# Exploring a minibinder interface, swap by swap

Our target is peptide-methionine (R)-S-oxide reductase from Giardia intestinalis.

Here is its sequence: MTTSSLIADLPKWRAVPDEQYAALKTNARSPKDAHGARELTPAQRNVLFNHGTEQAFNNEYYACKSSGTYICRACHLALFSSGDKFDSGTGWPSFVSPLDYRVVAYTHDTSHNMERTEVHCANCGAHQGHVFNDGPAPTGLRFCINSASILLRPEDSK

And here is our starting minibinder: NVEEEIKRVLSEVLTKEIESQGLDPEFLKEEIEEIAEAVLTAEDGEQAAKKAVGILMYYLPMKPKVKKALRKLLKKKLKKLVEKLKASQ

Modelled complex:
């Protein structure tokens, strides 16, 4: 199964009703406001807007097991659930799926003279990471995401 | 020296894996060097193998069977070299 064919199948696994999809966007900023967000550090801006990356095995979320929703650090669109996070052994946070197929978008990436599929936020375009076809069921996908690109919003818990 | 031998072993093993996926290792030359530098900070052969394979997976896919085999091979080849490097520090 190619990465592209597995991505095309995502709606079978992750397509929430329109009301729930609208809820994922509740706190999302406009693309303009996301790119101008002053709270982002230079390192975070480099990953989000200049296709930088962070150090493997030394980043905020690679071993994080806390429950919650991972939102785009730039625009706050809800992107991933802690429930879809898995230990890939790579040194970066990995997810089997986004929350809904519509919250991420993809670009063909030929950097390093390789063909990879870049993942970016569907709302603001900020770089998230890459997706591969070596992931677990149900999707077969591994979303390899930079910690600098996401922010954990904890579950409302007591 | 021990550092150069670690880098040589890594380049040899990673180059073969890249080639096995139908890719030209020259296109990942700088990334292999990056991996080698990261491995020099490993505490033991197991961590060295884990770092090398994990970083490589940022650039290319690796099915679980291949990942396990590559980690096992690298641990075997690097264990004594990493021990020697740590002893010299």
């Amino acid at each position: 199964m190619t990465t592209s064919s597995l991505i095309a199948d995502l709606p079978k696994w992750r397509a929430v009703p329109d009301e729930q999809y609208a809820a994922l966007k509740t706190n999302a900023r406009s693309p303009k406001d996301a790119h101008g967000a002053r709270e982002l550090t230079p390192a975070q801006r480099n990953v989000l807007f200049n296709h930088g990356t962070e150090q493997a095995f030394n980043n905020e979320y690679y071993a994080c097991k806390s429950s919650g929703t991972y939102i785009c650090r730039a625009c706050h669109l809800a992107l991933f659930s802690s429930g879809d996070k898995f230990d890939s052994g790579t040194g970066w946070p990995s997810f089997v799926s986004p929350l809904d197929y519509r919250v991420v978008a993809y670009t063909h990436d030929t950097s390093h003279n390789m063909e990879r599929t870049e993942v970016h936020c569907a709302n603001c375009g900020a770089h998230q990471g890459h997706v591969f076809n070596d992931g677990p069921a149900p999707t077969g996908l591994r979303f390899c995401i930079n910690s600098a690109s996401i922010l954990l919003r904890p579950e409302d818990s007591k | 020296n021990v550092e150069e031998e670690i880098k040589r072993v890594l380049s040899e093993v990673l180059t073969k894996e890249i080639e096995s996926q139908g890719l030209d290792p020259e296109f990942l030359k700088e990334e292999i060097e990056e991996i080698a530098e990261a491995v020099l900070t490993a505490e033991d052969g197991e961590q060295a193998a884990k770092k090398a394979v994990g970083i490589l997976m940022y650039y290319l896919p690796m099915k679980p069977k291949v990942k396990k085999a590559l980690r096992k091979l690298l641990k075997k080849k690097l264990k004594k070299l990493v021990e020697k490097l740590k002893a010299s520090q």

Every structure and outcome we discuss is a computed prediction, with nothing measured at the bench.

## 1. Asp24Asn, Met57Arg, Leu60Met

We begin with three swaps. On the binder's helix 3, Met57 rests against target Thr90 and Arg142, and its backbone hydrogen-bonds to that arginine. In the binder's loops, Leu60 grazes target Phe132 and Arg142, while Asp24 has no steady partner.

For this mutant, predicted binding is far lower. No reliable pose emerges, so we can't assign blame. The starting design remains our parent sequence, the one we build on.

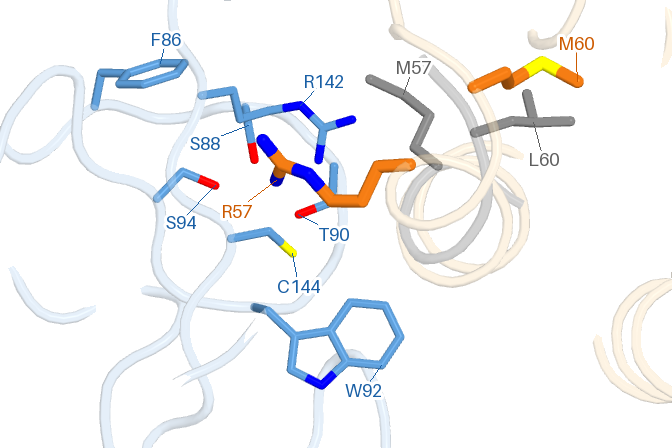
Met57Arg and Leu60Met are overlaid on the earlier pose, old side chains gray and new ones orange, with target residues including Thr90, Trp92 and Arg142 in blue. Only one of the repeated predictions is pictured each time, with dashes for its possible hydrogen bonds; the text follows the consensus of the predictions, so the two can differ.

## 2. Met57Arg

Now let's look at Met57Arg alone, at that same Thr90 and Arg142 patch of the target. The predicted call: it sharply reduces binding, again leaving placement uncertain. Perhaps a positive charge is unwelcome beside the target's arginine.

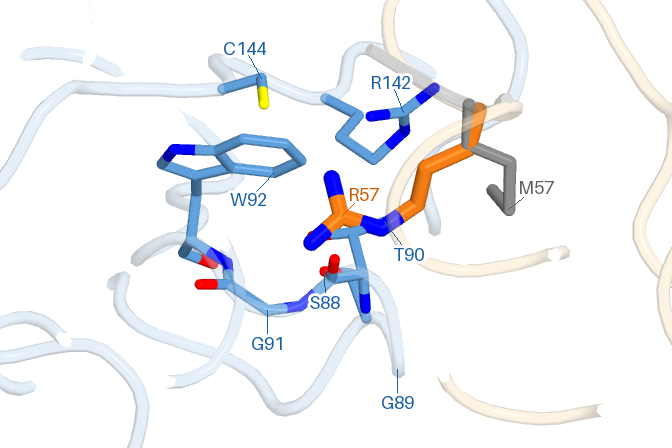
Met57Arg is overlaid on the earlier pose, near target Thr90 and Arg142.

## 3. Phe27Tyr, Met62Phe, Arg71Tyr

Binder Phe27, on helix 2, touches target Asn113. Loop residue Met62 hydrogen-bonds through its backbone to target Asp134, and Arg71, on helix 4, bonds to the backbone of target Gly89.

In silico, these swaps should lower affinity greatly. Without a trustworthy pose, we have no contacts to explain why.

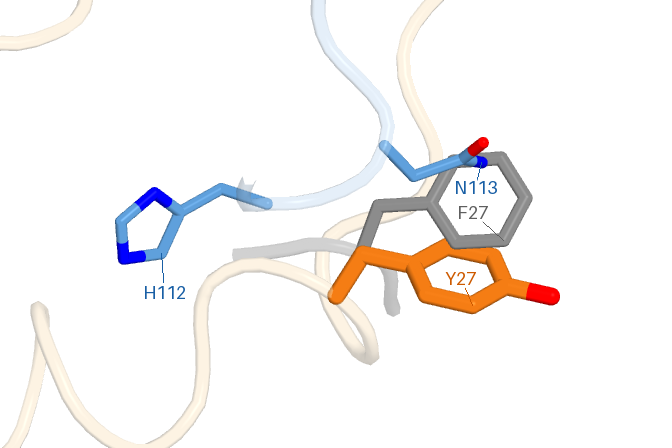
Phe27Tyr appears with target His112 and Asn113.

## 4. Ile55Val

Binder Ile55, on helix 3, leans on target Ala56, and this swap trims it by one carbon.

For Ile55Val, predicted binding is far higher, and we have a new parent sequence. Valine settles against target Phe57, while binder Phe27 and Leu28 lose their packing with target Asn113 and Met114, respectively. The smaller side chain may let the helix seat more comfortably.

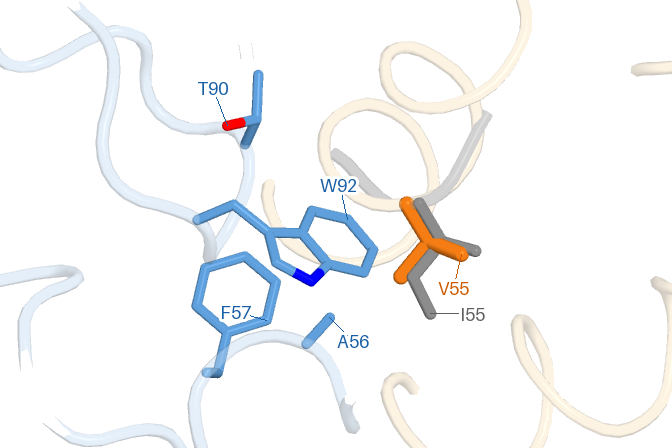
Ile55Val is shown with target Ala56, Phe57 and Trp92.

## 5. Met57Gln

Here we give binder Met57, beside target Thr90 and Arg142, a neutral, polar replacement of similar length. The prediction: much weaker binding. The binder can't be placed with confidence, which suggests that methionine's nonpolar character matters.

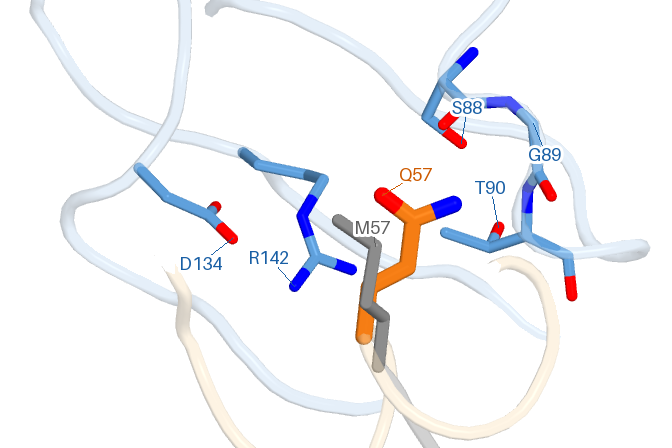
Met57Gln is overlaid on the earlier pose, beside target Thr90 and Arg142.

## 6. Leu60Tyr

In the parent sequence, loop residue Leu60 now lies against target Met114. By computation, swapping it for tyrosine should lower affinity. The ring gives up that contact and only brushes target Phe132 and Arg142, possibly because it is too bulky and rigid.

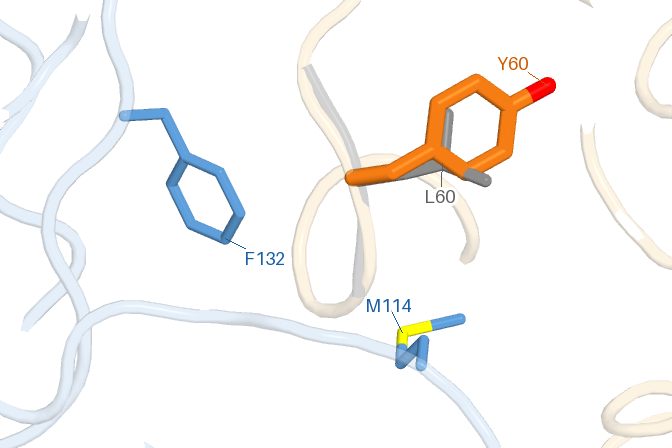
Leu60Tyr appears with target Met114 and Phe132.

## 7. Glu30Asp, Glu34Gln, Leu60Met

On binder helix 2, Glu30 has no lasting contact, and Glu34 skims target Glu54 and Trp92. The third swap revisits Leu60, against target Met114.

For this trio, modelled binding is higher, and it becomes the parent sequence. Gln34 hydrogen-bonds to the backbone of target Ala56, Asp30 stays unengaged, and Met60 lightly touches target Met114, Phe132 and Arg142. The new bond may help, as may removing a negative charge near target Glu54, but we can't credit any single swap.

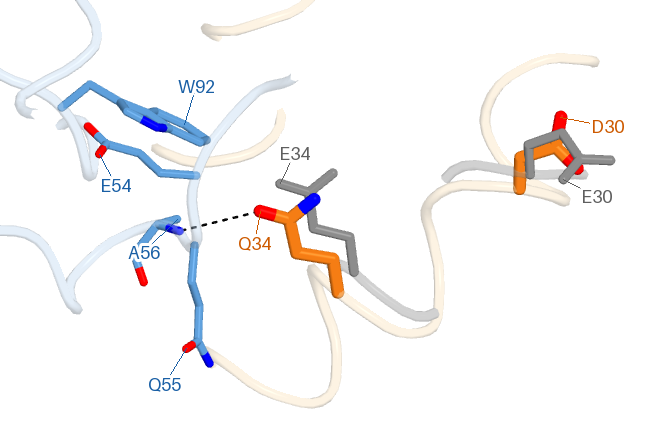
Glu34Gln and Glu30Asp are shown with target Glu54, Gln55, Ala56 and Trp92.

## 8. Met57Leu

Next, consider a nonpolar substitute for binder Met57, against target Thr90 and Arg142. The predicted call: it reduces binding.

Leucine keeps those contacts, and binder Tyr58 gains a hydrogen bond to target Asn146. But binder Lys63 and Lys67 lose theirs to the target backbone at Asn133 and Ser88. A branched side chain may nudge its neighbours out of position.

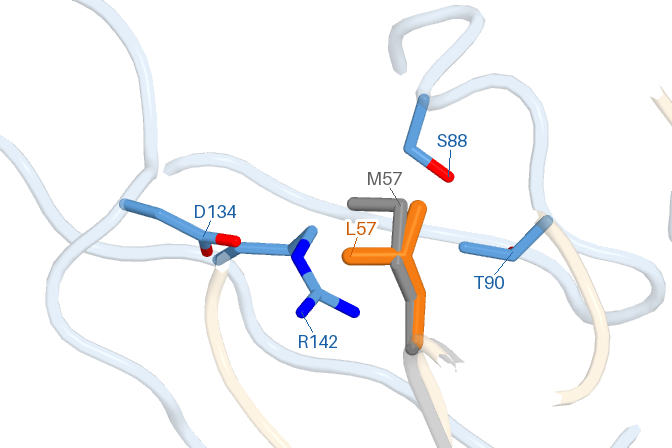
Met57Leu sits among target Ser88, Thr90, Asp134 and Arg142.

## 9. Lys50Ala, Tyr59Glu, Lys63Glu

On binder helix 3, Lys50 grazes target Phe57 and Gly89, and Tyr59 brushes target Met114, Arg116 and Phe132. Loop residue Lys63 bonds to target Asn133's backbone and lies against Asp134.

In silico, these swaps should lower affinity. Glu59 forms a salt bridge with target Arg116, yet Glu63 disengages, and binder Asp24 loses a hydrogen bond to target Asn113. The losses plausibly outweigh the bridge.

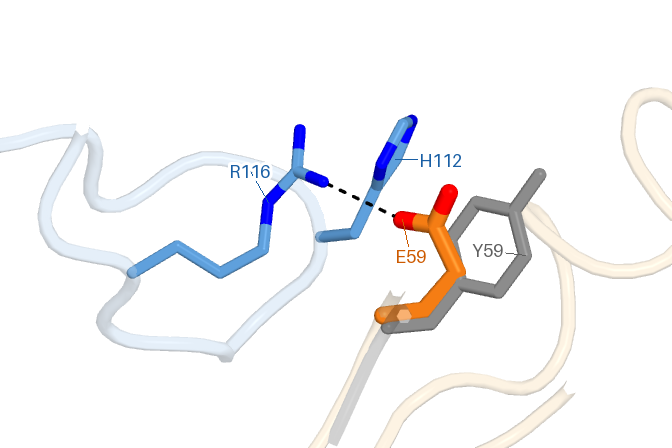
Tyr59Glu appears with target His112 and Arg116.

## 10. Asp24Ser, Val55Tyr, Lys67Leu

In the parent sequence, Asp24 bonds to target Asn113, Val55 meets target Phe57, and Lys67, on helix 4, bonds to target Ser88's backbone.

For this mutant, expected binding is far lower. Those hydrogen bonds disappear, as does binder Gln34's, and Tyr55 presses against target Ala56 and Trp92. The large ring may crowd this spot, though the other swaps could share the blame.

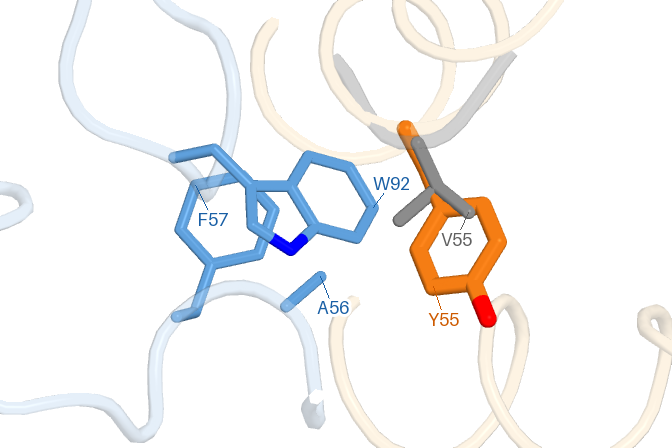
Val55Tyr is shown with target Ala56, Phe57 and Trp92.

## 11. Leu23Gln, Phe27Met, Met57Gln

Let's combine Met57Gln, at the target's Thr90 and Arg142 patch, with swaps at binder Leu23, in a loop, and Phe27. Both touch target Met114, and Phe27 also meets target His112. The prediction: greatly reduced binding.

Gln23 keeps its contact, Met27 retains only target His112, and Gln57 still packs and hydrogen-bonds to target Arg142. Elsewhere, binder Asp24 and Tyr58 lose bonds to target Asn113 and Thr53, and binder Pro61 slips off target Asp134. That pattern suggests a wider shift in fit.

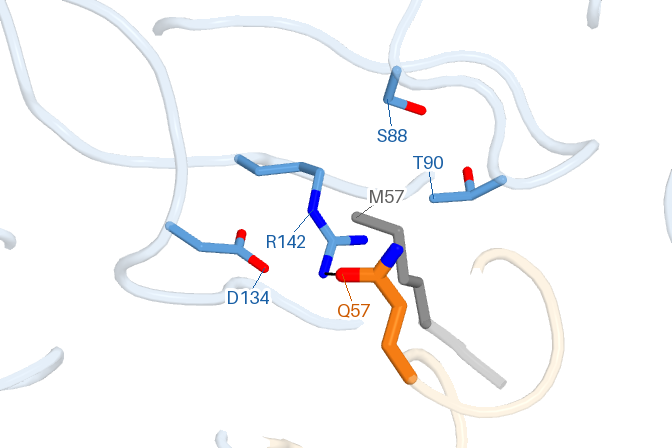
Met57Gln appears near target Ser88, Thr90, Asp134 and Arg142.

## 12. Glu37Ala, Gly54Ser, Met57Ala

Binder Glu37, on helix 2, hydrogen-bonds to target Gln55. On helix 3, Gly54 skims the target loop from Gly89 to Trp92, and Met57 contacts target Thr90 and Arg142.

By computation, these swaps should lower affinity steeply. No dependable pose emerges, so lost contacts and crowding by serine are only guesses.

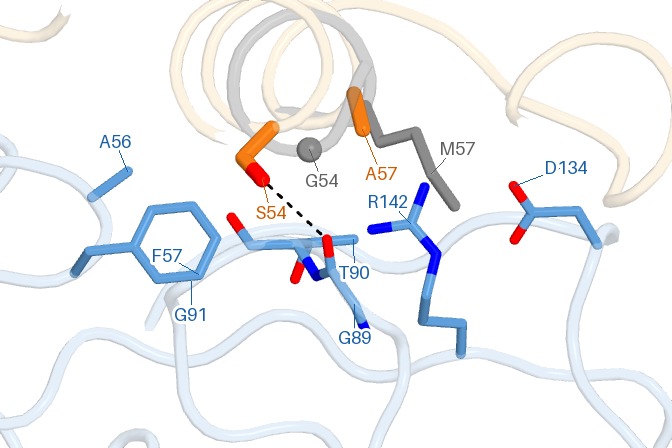
Gly54Ser and Met57Ala are shown with target Gly89, Thr90, Gly91 and Arg142.

## 13. Leu56Val

Binder Leu56 sits on helix 3, without a steady target partner. For Leu56Val, predicted binding holds about steady, and we keep the parent sequence. Valine finds no partner either, which probably explains the result.

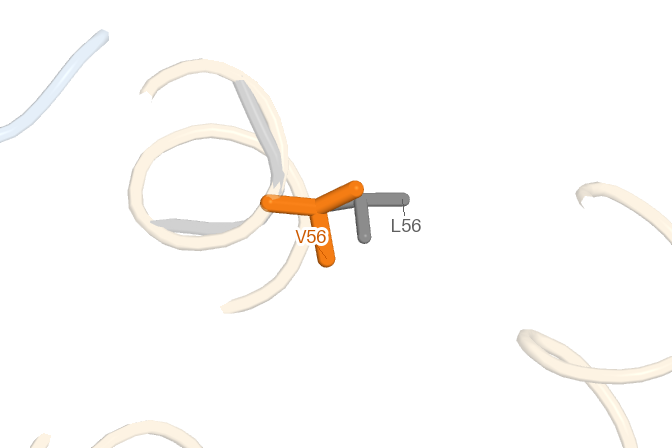
Leu56Val is shown with no target residue near enough to draw.

## 14. Asp24Asn, Lys50Arg, Tyr59Phe

Now take binder Asp24, bonded to target Asn113, with Lys50 and Tyr59, which lightly touch the target around Gly89 and Arg116, respectively. The predicted call: binding hardly changes, so the parent sequence stays.

Asn24 loses the hydrogen bond, while Arg50 and Phe59 remain peripheral. That bond may be dispensable, unless the other swaps compensate.

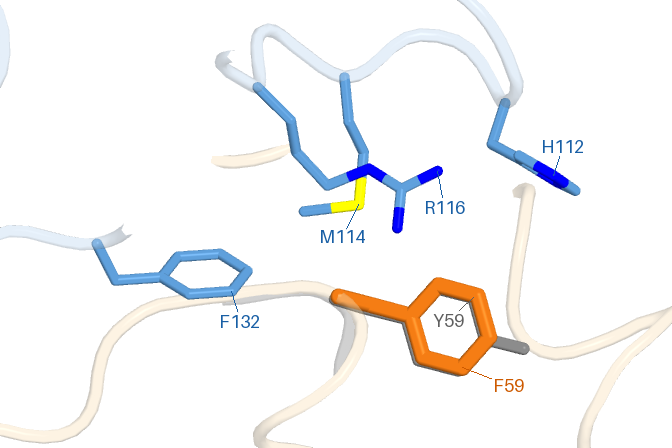
Tyr59Phe appears with target His112, Met114, Arg116 and Phe132.

## 15. Met57Arg

We try Met57Arg on the current parent sequence, where methionine still meets target Thr90 and Arg142. In silico, it should lower affinity.

This time we have a pose. Arginine keeps those contacts, bonds to target Ser88's backbone and forms a salt bridge with target Asp134. But it brings like charge near target Arg142, and binder Lys63 and Lys67 lose their hydrogen bonds. Those costs seem to dominate.

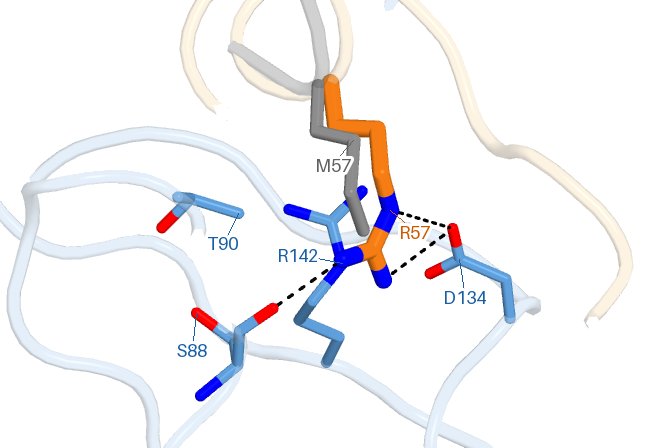
Met57Arg sits among target Ser88, Thr90, Asp134 and Arg142.

## What this target wants

Our best design is mutant 7, carrying Glu30Asp, Glu34Gln, Ile55Val and Leu60Met. It is predicted to bind far better than the start, with a confidently modelled interface.

Here is its sequence: NVEEEIKRVLSEVLTKEIESQGLDPEFLKDEIEQIAEAVLTAEDGEQAAKKAVGVLMYYMPMKPKVKKALRKLLKKKLKKLVEKLKASQ

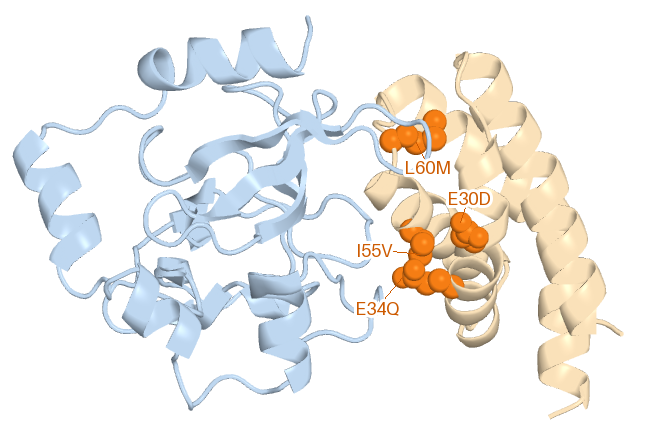
The whole final complex shows the target in pale blue, the binder in pale orange and the changed side chains as orange spheres.

So what do the predictions favor? On binder helix 3, they favor flexible, nonpolar methionine at 57, against target Thr90 and Arg142, and compact valine at 55, against target Phe57. Binder Tyr58, which we never swap, rests on target Trp92 and Cys144 and hydrogen-bonds to Thr53.

Around that core, the favored binder reaches the target backbone with hydrogen-bond donors at Gln34, Lys63 and Lys67, and covers target Met114 with nonpolar Leu23 and Phe27, though none of these is tested alone. The predictions discourage tyrosine at 60, probably bulk at 55, and charged, polar or branched replacements at 57. And they caution against chasing a salt bridge at the cost of existing hydrogen bonds.